# Nanobody variants against the Bacillales ribonuclease P protein component

The target is the ribonuclease P protein component from Bacillales.

Target sequence: MKKKNRIKKNEDFQQVFKKGKSIANRQFVIYTLHRAEEKEFRLGLSVSKKIGNAVTRNRVKRLVKQIFLEEKDFLSTGKDYIVIARKPAAELNYEEVRNSLFHLFKKARLLTKKKNGEK

Starting nanobody, numbered sequentially along the chain: EVQLVESGGGLVQPGGSLTLSCAASGSDSRFNVLAWYRQAPGKKRELVAGIILVGLKFYMDSVKGRFTISRDNAKNSVYLQMNSLRAEDTAVYYCAATSGFGTFREENFDYWGQGTLVTVSS

Structure prediction before any mutation:
């Protein structure tokens, strides 16, 4: 995932938690904050050590990053996203992570109906 | 019915330390968002520190490096360790909690404690 698509500053994480919106299911919590004048989304990830060992945590992080990258043309832009993995996420394969994240994307209206270049 | 009870307030000299505790009674429900707020005389209530889920923490700028928020999930409790206290930290401190998934806006908290007074004076 490119640097421009990552939340890097702690201050920016804090603003999402202070001012943003949240949506959750059994596996994930997604916080969002609208950022004026931004063309790209940015992603922050949190996977607690209590979810599993380093291998498990890194696998969950990679799956979430992969799905955000795959869907970047349809994900609502101009937002910061923070994805928190909950304990049940540790057991999910790719398809299950994708289905769980899409449940939240749809519920929070984070998917656009138009591709890049459509008005 | 859930009640939040703060303790640990009191009078302390500048440079001193206090530990505030907040315990939930009347429910074993796990809180997903916990926070400490404070209100000094004549001022608006302000967020001091917060914690989301297992350990995502927030601190207001003036307390960073001096205050530490922590939680004990088994006891459904939250703590605020306050070090290097200053006169400006004098306030009533409130514990706030929700079992929902919200941000640190005041309207997102379902439960509030009655407050505990912290006075920092010579």
């Amino acid at each position: 995932m490119k640097k421009k698509n990552r939340i890097k500053k702690n201050e920016d994480f804090q603003q999402v938690f202070k001012k943003g919106k949240s949506i959750a299911n059994r596996q994930f919590v997604i916080y969002t904050l609208h950022r004026a004048e931004e063309k790209e989304f940015r992603l922050g990830l949190s996977v607690s050590k209590k979810i599993g060992n380093a291998v498990t945590r890194n696998r969950v992080k990679r799956l979430v990053k992969q799905i955000f990258l795959e869907e970047k043309d349809f994900l609502s832009t101009g937002k910061d996203y923070i994805v928190i993995a909950r304990k049940p996420a540790a057991e999910l394969n790719y398809e299950e992570v994708r289905n769980s994240l899409f449940h939240l994307f749809k519920k929070a209206r984070l998917l656009t109906k138009k591709k890049n270049g459509e008005k | 019915e859930v009640q939040l009870v703060e303790s640990g307030g009191g009078l302390v000299q500048p440079g001193g330390s206090l530990t505030l505790s907040c315990a939930a009674s009347g429910s074993d429900s796990r809180f997903n968002v916990l926070a400490w707020y404070r209100q000094a005389p004549g001022k608006k209530r302000e967020l001091v520190a917060g914690i989301i889920l297992v350990g995502l923490k927030f601190y207001m700028d003036s307390v960073k490096g001096r205050f530490t928020i922590s939680r004990d999930n088994a006891k459904n409790s939250v703590y605020l360790q306050m070090n290097s206290l200053r006169a400006e930290d004098t306030a009533v401190y409130y514990c706030a909690a929700t079992s929902g998934f919200g941000t640190f806006r005041e309207e997102n908290f379902d439960y509030w404690g009655q407050g505990t007074l912290v006075t920092v004076s010579s």

All structures and all effects on binding are computed rather than measured.

## Trial 1: V54T

Q: The starting design is the first reference, and its V54, in CDR2, rests against target K50. How does binding shift, if at all, with V54T?

A: Predicted binding shifts downward, so valine stays. The variant cannot be placed reliably on the target. Threonine is about the size of valine, which suggests that its polar hydroxyl is the drawback.

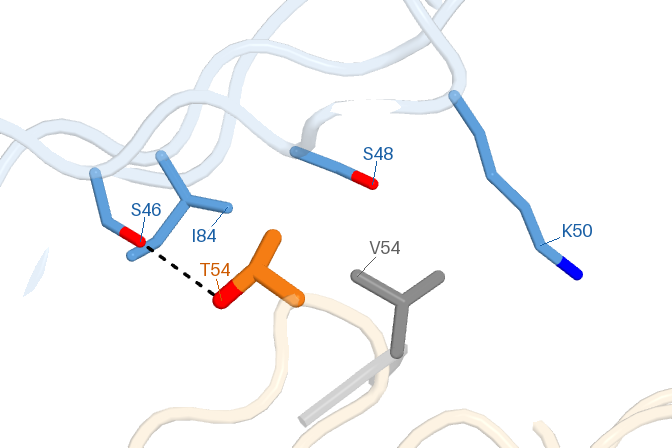
V54T near target S46, S48, K50 and I84, with the old side chain gray, the new one orange and target residues blue. Dashes in these pictures mark polar contacts in a single prediction; the text follows the consensus of the predictions, so the two can differ.

## Trial 2: G102Q/T103Y

Q: In the binder's CDR3, G102 grazes target S22 and Y31, while T103 sits against target F17, G20 and Y31. Would G102Q/T103Y beat the reference?

A: Probably not; it is predicted to fall far short and is dropped. No dependable bound structure emerges. Added bulk may crowd the interface, though this pair cannot show which replacement is responsible.

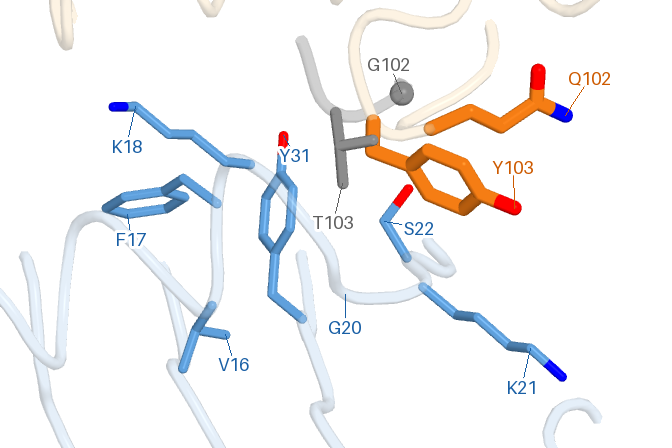
G102Q/T103Y with target F17, G20, S22 and Y31.

## Trial 3: I52F/F58L

Q: In CDR2, binder I52 touches target F17 and Y31, and binder F58 touches target Q14 and K18. How does I52F/F58L alter the interaction?

A: It leaves the predicted strength essentially unaltered, and the reference stands. F52 keeps both contacts and adds target I84, while L58 keeps Q14 and trades K18 for F17. Both positions remain hydrophobic, so the replacements may each be tolerated, or their effects may cancel.

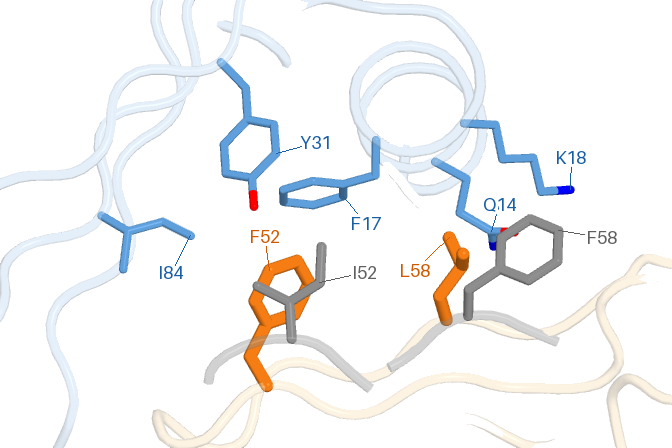
I52F/F58L with target Q14, F17, K18, Y31 and I84.

## Trial 4: Y59F

Q: Binder Y59, in CDR2, only brushes target Q14. Does Y59F shift binding?

A: Computed binding hardly shifts, and tyrosine stays. F59 brushes Q14 too, and elsewhere binder R105 comes to rest against target K19. The tyrosine hydroxyl apparently contributes little.

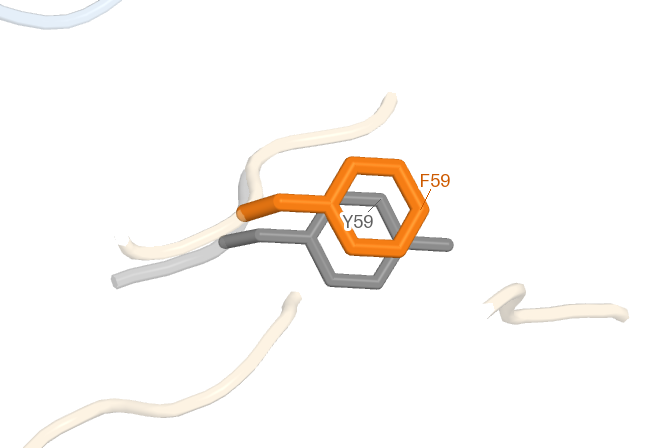
Y59F, with no target residue close enough to be drawn.

## Trial 5: R105Y

Q: Binder R105, in CDR3, hydrogen-bonds to the backbone of target K19. If R105Y were built, would it outdo the reference?

A: Probably not; it is expected to bind more weakly, so arginine stays. The variant's placement is uncertain, but a rigid tyrosine may be unable to reach the backbone as the long, flexible arginine does.

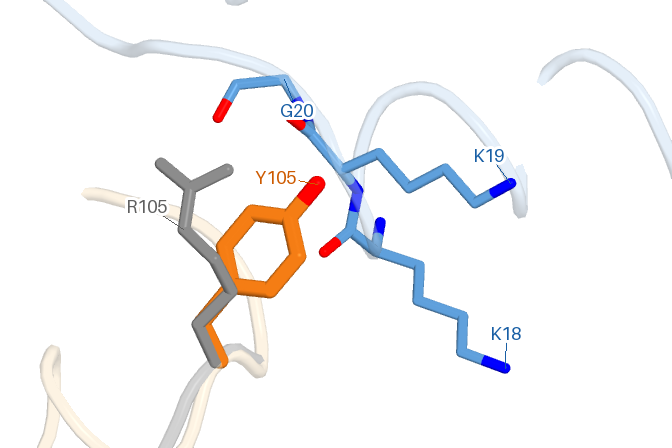
R105Y laid onto the reference's pose, beside target K18, K19 and G20.

## Trial 6: T103W

Q: Binder T103 lies against target F17, G20 and Y31. What does T103W do to the interaction?

A: The predicted interaction is greatly diminished, and the replacement is dropped. There is no trustworthy model of the complex. Together with the tyrosine variant in trial 2, this suggests that the site has little room for a large ring.

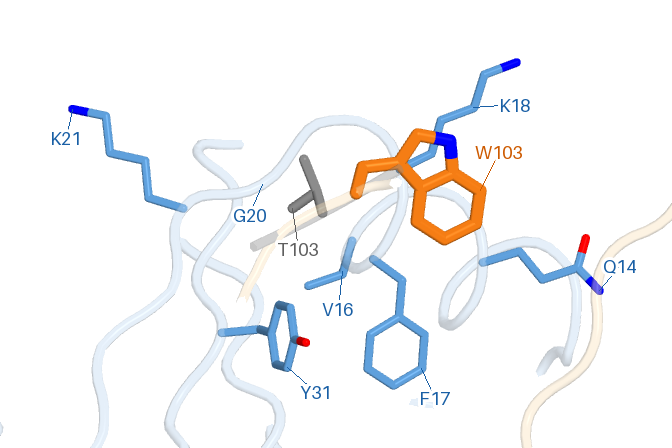
T103W among target V16, F17, G20, K21 and Y31.

## Trial 7: L56N

Q: Binder L56, in CDR2, contacts target F17, S46 and I84. Which way, if any, does L56N move binding?

A: Predicted binding moves downward, so leucine stays. No clear binding arrangement emerges. Asparagine's amide is probably a poor partner for nonpolar F17 and I84, since burying it gives up hydrogen bonds to water.

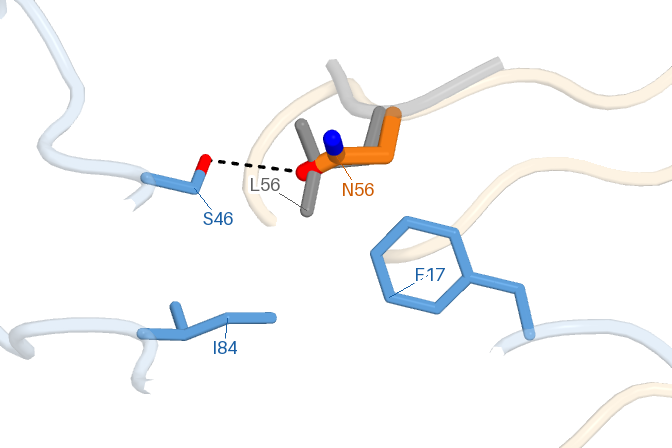
L56N with target F17, S46 and I84.

## Trial 8: L53D/F101A

Q: Binder L53, in CDR2, touches target I84. Binder F101, in CDR3, lies against target A24, V29 and R86, and its backbone hydrogen-bonds to target S22. Would L53D/F101A bind better than the reference?

A: Probably not; it is predicted to be far weaker and is set aside. Its contacts cannot be assigned with confidence. Placing a charge beside I84 and removing an aromatic ring could each be costly.

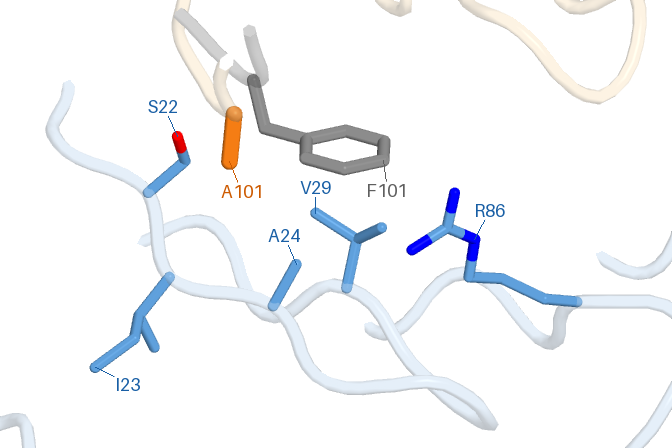
F101A with target S22, I23, A24, V29 and R86.

## Trial 9: I52W/F58Q

Q: Binder I52 meets target F17 and Y31, and binder F58 meets target Q14 and K18. How does I52W/F58Q affect the interaction?

A: The computed interaction is sharply diminished, with no reliable placement, and the reference stands. Tryptophan may be too large where phenylalanine fits in trial 3, or glutamine may suit position 58 poorly.

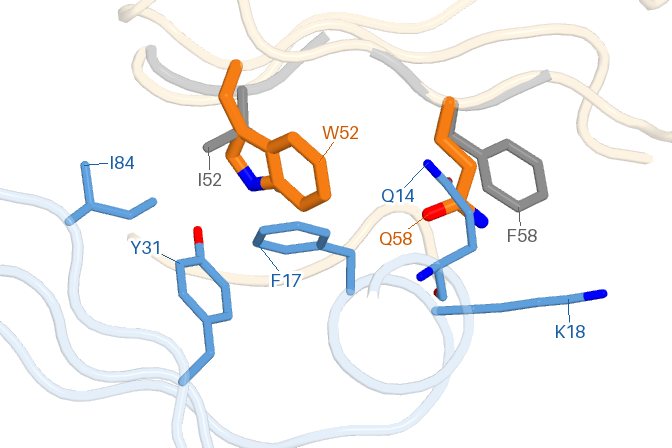
I52W/F58Q laid onto the reference's pose, with target Q14, F17, K18, Y31 and I84.

## Trial 10: R105E

Q: Binder R105 donates a hydrogen bond to the backbone of target K19. How does binding respond to R105E?

A: It shifts downward in the prediction, so arginine stays. The bound geometry is unresolved. Although this stretch of the target is rich in lysine, a charged glutamate cannot donate arginine's hydrogen bond, a loss that could also explain R105Y.

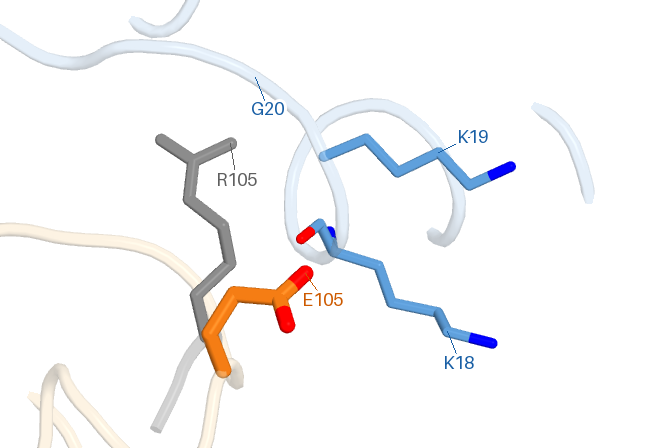
R105E beside target K18, K19 and G20.

## Trial 11: V54A/F101L

Q: Binder V54 touches target K50, while binder F101 covers target A24, V29 and R86 and bonds through its backbone to S22. Would V54A/F101L surpass the reference?

A: Probably not; its modelled binding falls far short, and it is discarded. No convincing complex is obtained. Both side chains stay nonpolar but shrink, so size or shape seems to matter at one or both positions.

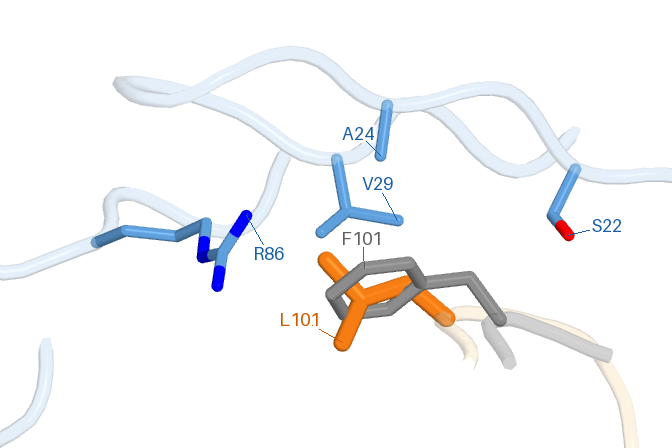
F101L with target S22, A24, V29 and R86.

## Trial 12: V54Q/F101N

Q: With binder V54 still against target K50, and F101 against target A24, V29 and R86, how does V54Q/F101N alter the interaction?

A: The predicted interaction is greatly diminished, and neither replacement is kept. The pose is uncertain, but polar amides probably substitute poorly for hydrophobic packing. Every variant lacking F101 fares far worse, though each also carries a second replacement.

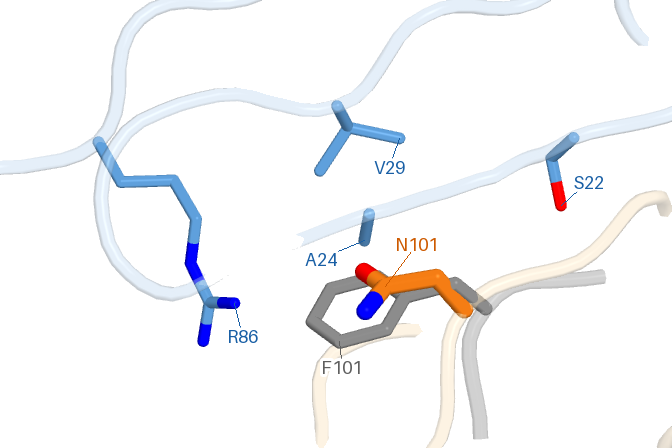
F101N with target S22, A24, V29 and R86.

## Trial 13: L56F/F58A

Q: Binder L56 rests on target F17, S46 and I84, and binder F58 on target Q14 and K18. How does binding shift, if at all, with L56F/F58A?

A: Predicted binding shifts strongly upward, and this variant becomes the reference. F56 keeps leucine's contacts and also reaches target F13, while A58 still touches Q14 and K18. Binder V54 now meets target I84, and the backbone of binder Y59 hydrogen-bonds to target Q14. Binder R30 also comes near the like-charged target K50.

The new ring may fill the hydrophobic patch more fully, and alanine may let the neighboring backbone approach the target helix. Neither replacement can be credited alone.

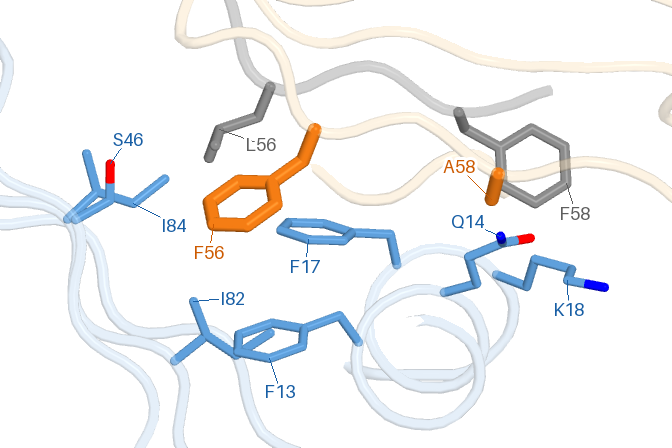
L56F/F58A with target F13, Q14, F17, K18, S46, I82 and I84.

## Trial 14: Y59S/F104V

Q: The backbone of binder Y59 now hydrogen-bonds to target Q14 and K18. Binder F104, in CDR3, leans on target F17, and their backbones share a hydrogen bond. Would Y59S/F104V beat the reference?

A: Probably not; it is predicted to fall far short and is dropped. Those backbone bonds survive, but V104 touches K18 instead of F17, and binder T103 loses a hydrogen bond to target G20. Binder I52 gains contact with target Y31, and binder R30 leaves target K50. Looser packing around F17 is a plausible cause, though S59 may contribute.

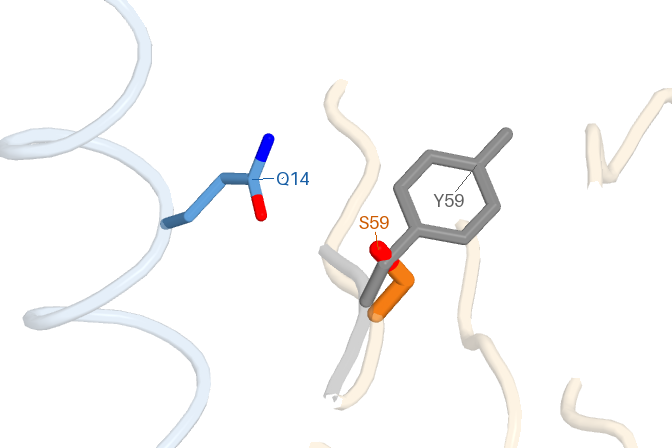
Y59S beside target Q14.

## Trial 15: G102R/T103G

Q: Binder G102 skims target S22 and Y31. Binder T103 nestles among target F17, G20, K21 and Y31 and hydrogen-bonds to the G20 backbone. What does G102R/T103G do to the interaction?

A: The computed interaction is greatly diminished, and the reference stands. The R102 backbone hydrogen-bonds to Y31, but G103 makes only glancing contact with F17, S22 and Y31. Binder framework residue D61 also loses its salt bridge to target K18. These losses probably outweigh the new bond.

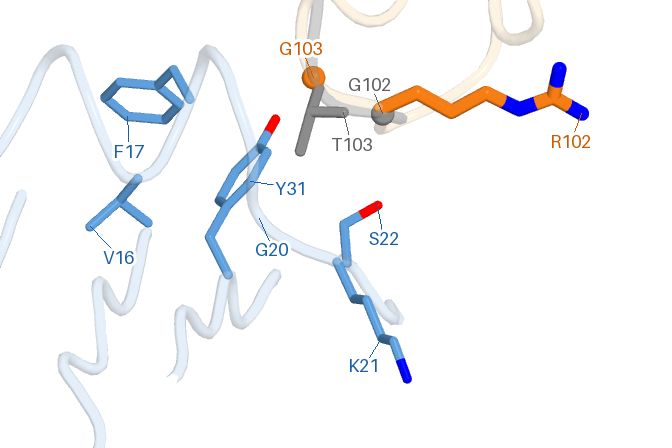
G102R/T103G with target F17, G20, K21, S22 and Y31.

## Trial 16: T103P

Q: Binder T103 contacts target F17, G20, K21 and Y31 and bonds to the G20 backbone. Does T103P shift binding?

A: Predicted binding shifts downward, so threonine stays. P103 retains only the packing against G20, and binder F56 loses contact with target I84. Proline lacks a hydroxyl and restricts the backbone, which may explain the poorer fit.

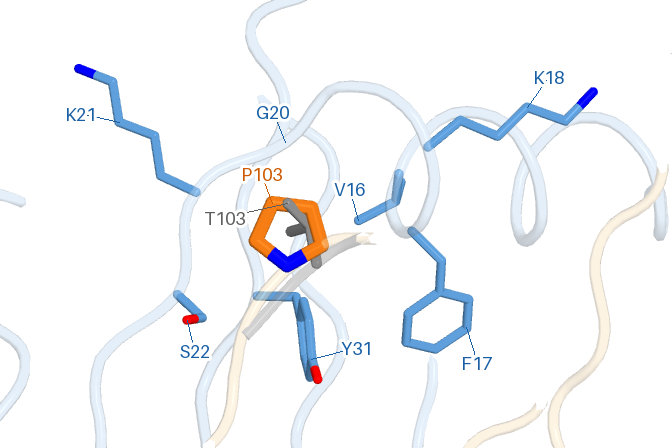
T103P among target F17, G20, K21, S22 and Y31.

## Trial 17: G102R

Q: Binder G102 makes only light contact with target S22 and Y31. If G102R were built alone, would it outdo the reference?

A: Most likely, yes; it is predicted to bind better and becomes the reference. R102 still only grazes S22 and Y31, so the contacts do not explain the gain. The result does point to T103G as the damaging replacement in trial 15.

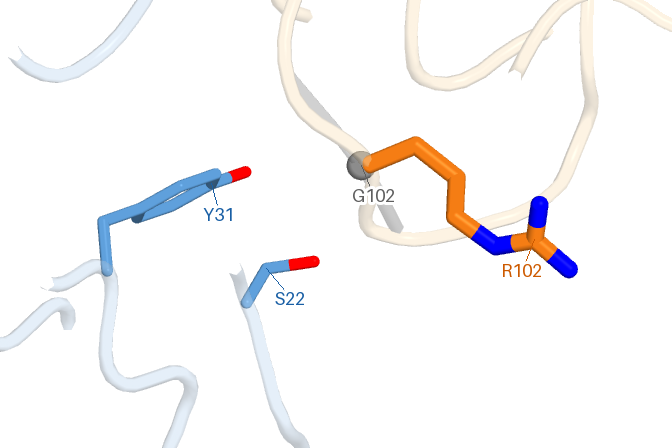
G102R beside target S22 and Y31.

## Trial 18: L53F

Q: Binder L53 has no consistent target contact in the current reference. How does L53F alter the interaction?

A: It leaves the predicted strength about the same, and leucine stays. F53 reaches target V29 and I84, while binder I52 gains target Y31 and binder F104 gains target K18. Here, additional contacts do not translate into a better result.

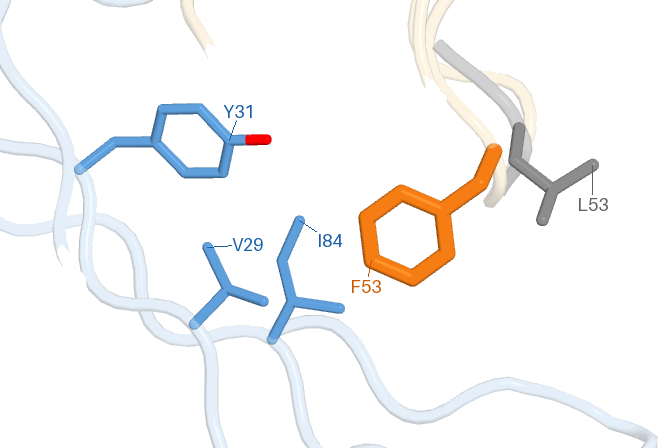
L53F with target V29, Y31 and I84.

## The final design

The best design of the series is L56F/F58A/G102R, from trial 17, which is predicted to bind far better than the start.

Final sequence: EVQLVESGGGLVQPGGSLTLSCAASGSDSRFNVLAWYRQAPGKKRELVAGIILVGFKAYMDSVKGRFTISRDNAKNSVYLQMNSLRAEDTAVYYCAATSGFRTFREENFDYWGQGTLVTVSS

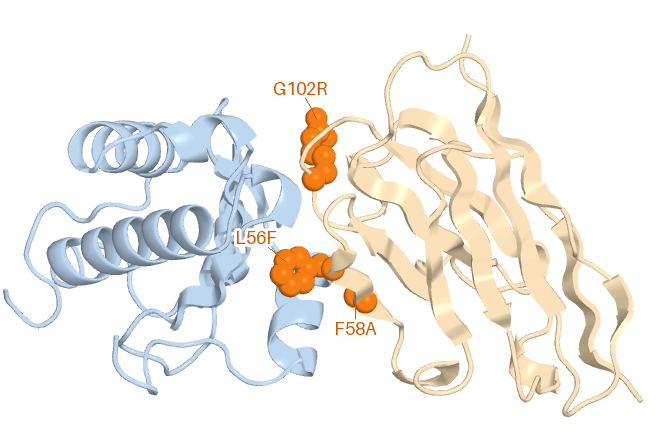
The whole final complex, with the target pale blue, the binder pale orange and the L56F/F58A/G102R side chains as orange spheres.

## What this target wants from a binder

The predictions favor hydrophobic packing around target F17, supplied by binder I52, F56, T103 and F104. In CDR2 they favor phenylalanine at 56, spanning target F13, F17, S46 and I84, paired with a small alanine at 58. Nonpolar valine suits position 54, beside target I84. Binder Y59 bonds through its backbone, and framework residues D61 and K64 form salt bridges with target K18 and E11 respectively, though each also lies near a like charge.

In CDR3 they favor threonine at 103, which is compact and can hydrogen-bond to the target G20 backbone. Arginine is preferred to glycine at 102, and to tyrosine or glutamate at 105. The rings of F101 and F104 appear worth keeping, although that evidence comes only from paired replacements.

The predictions disfavor the polar side chains tried at 54 and 56, and large rings, glycine or proline at 103. Aspartate at 53, tryptophan at 52, glutamine at 58 and serine at 59 also call for caution, since each appears only in a pair predicted to bind far worse.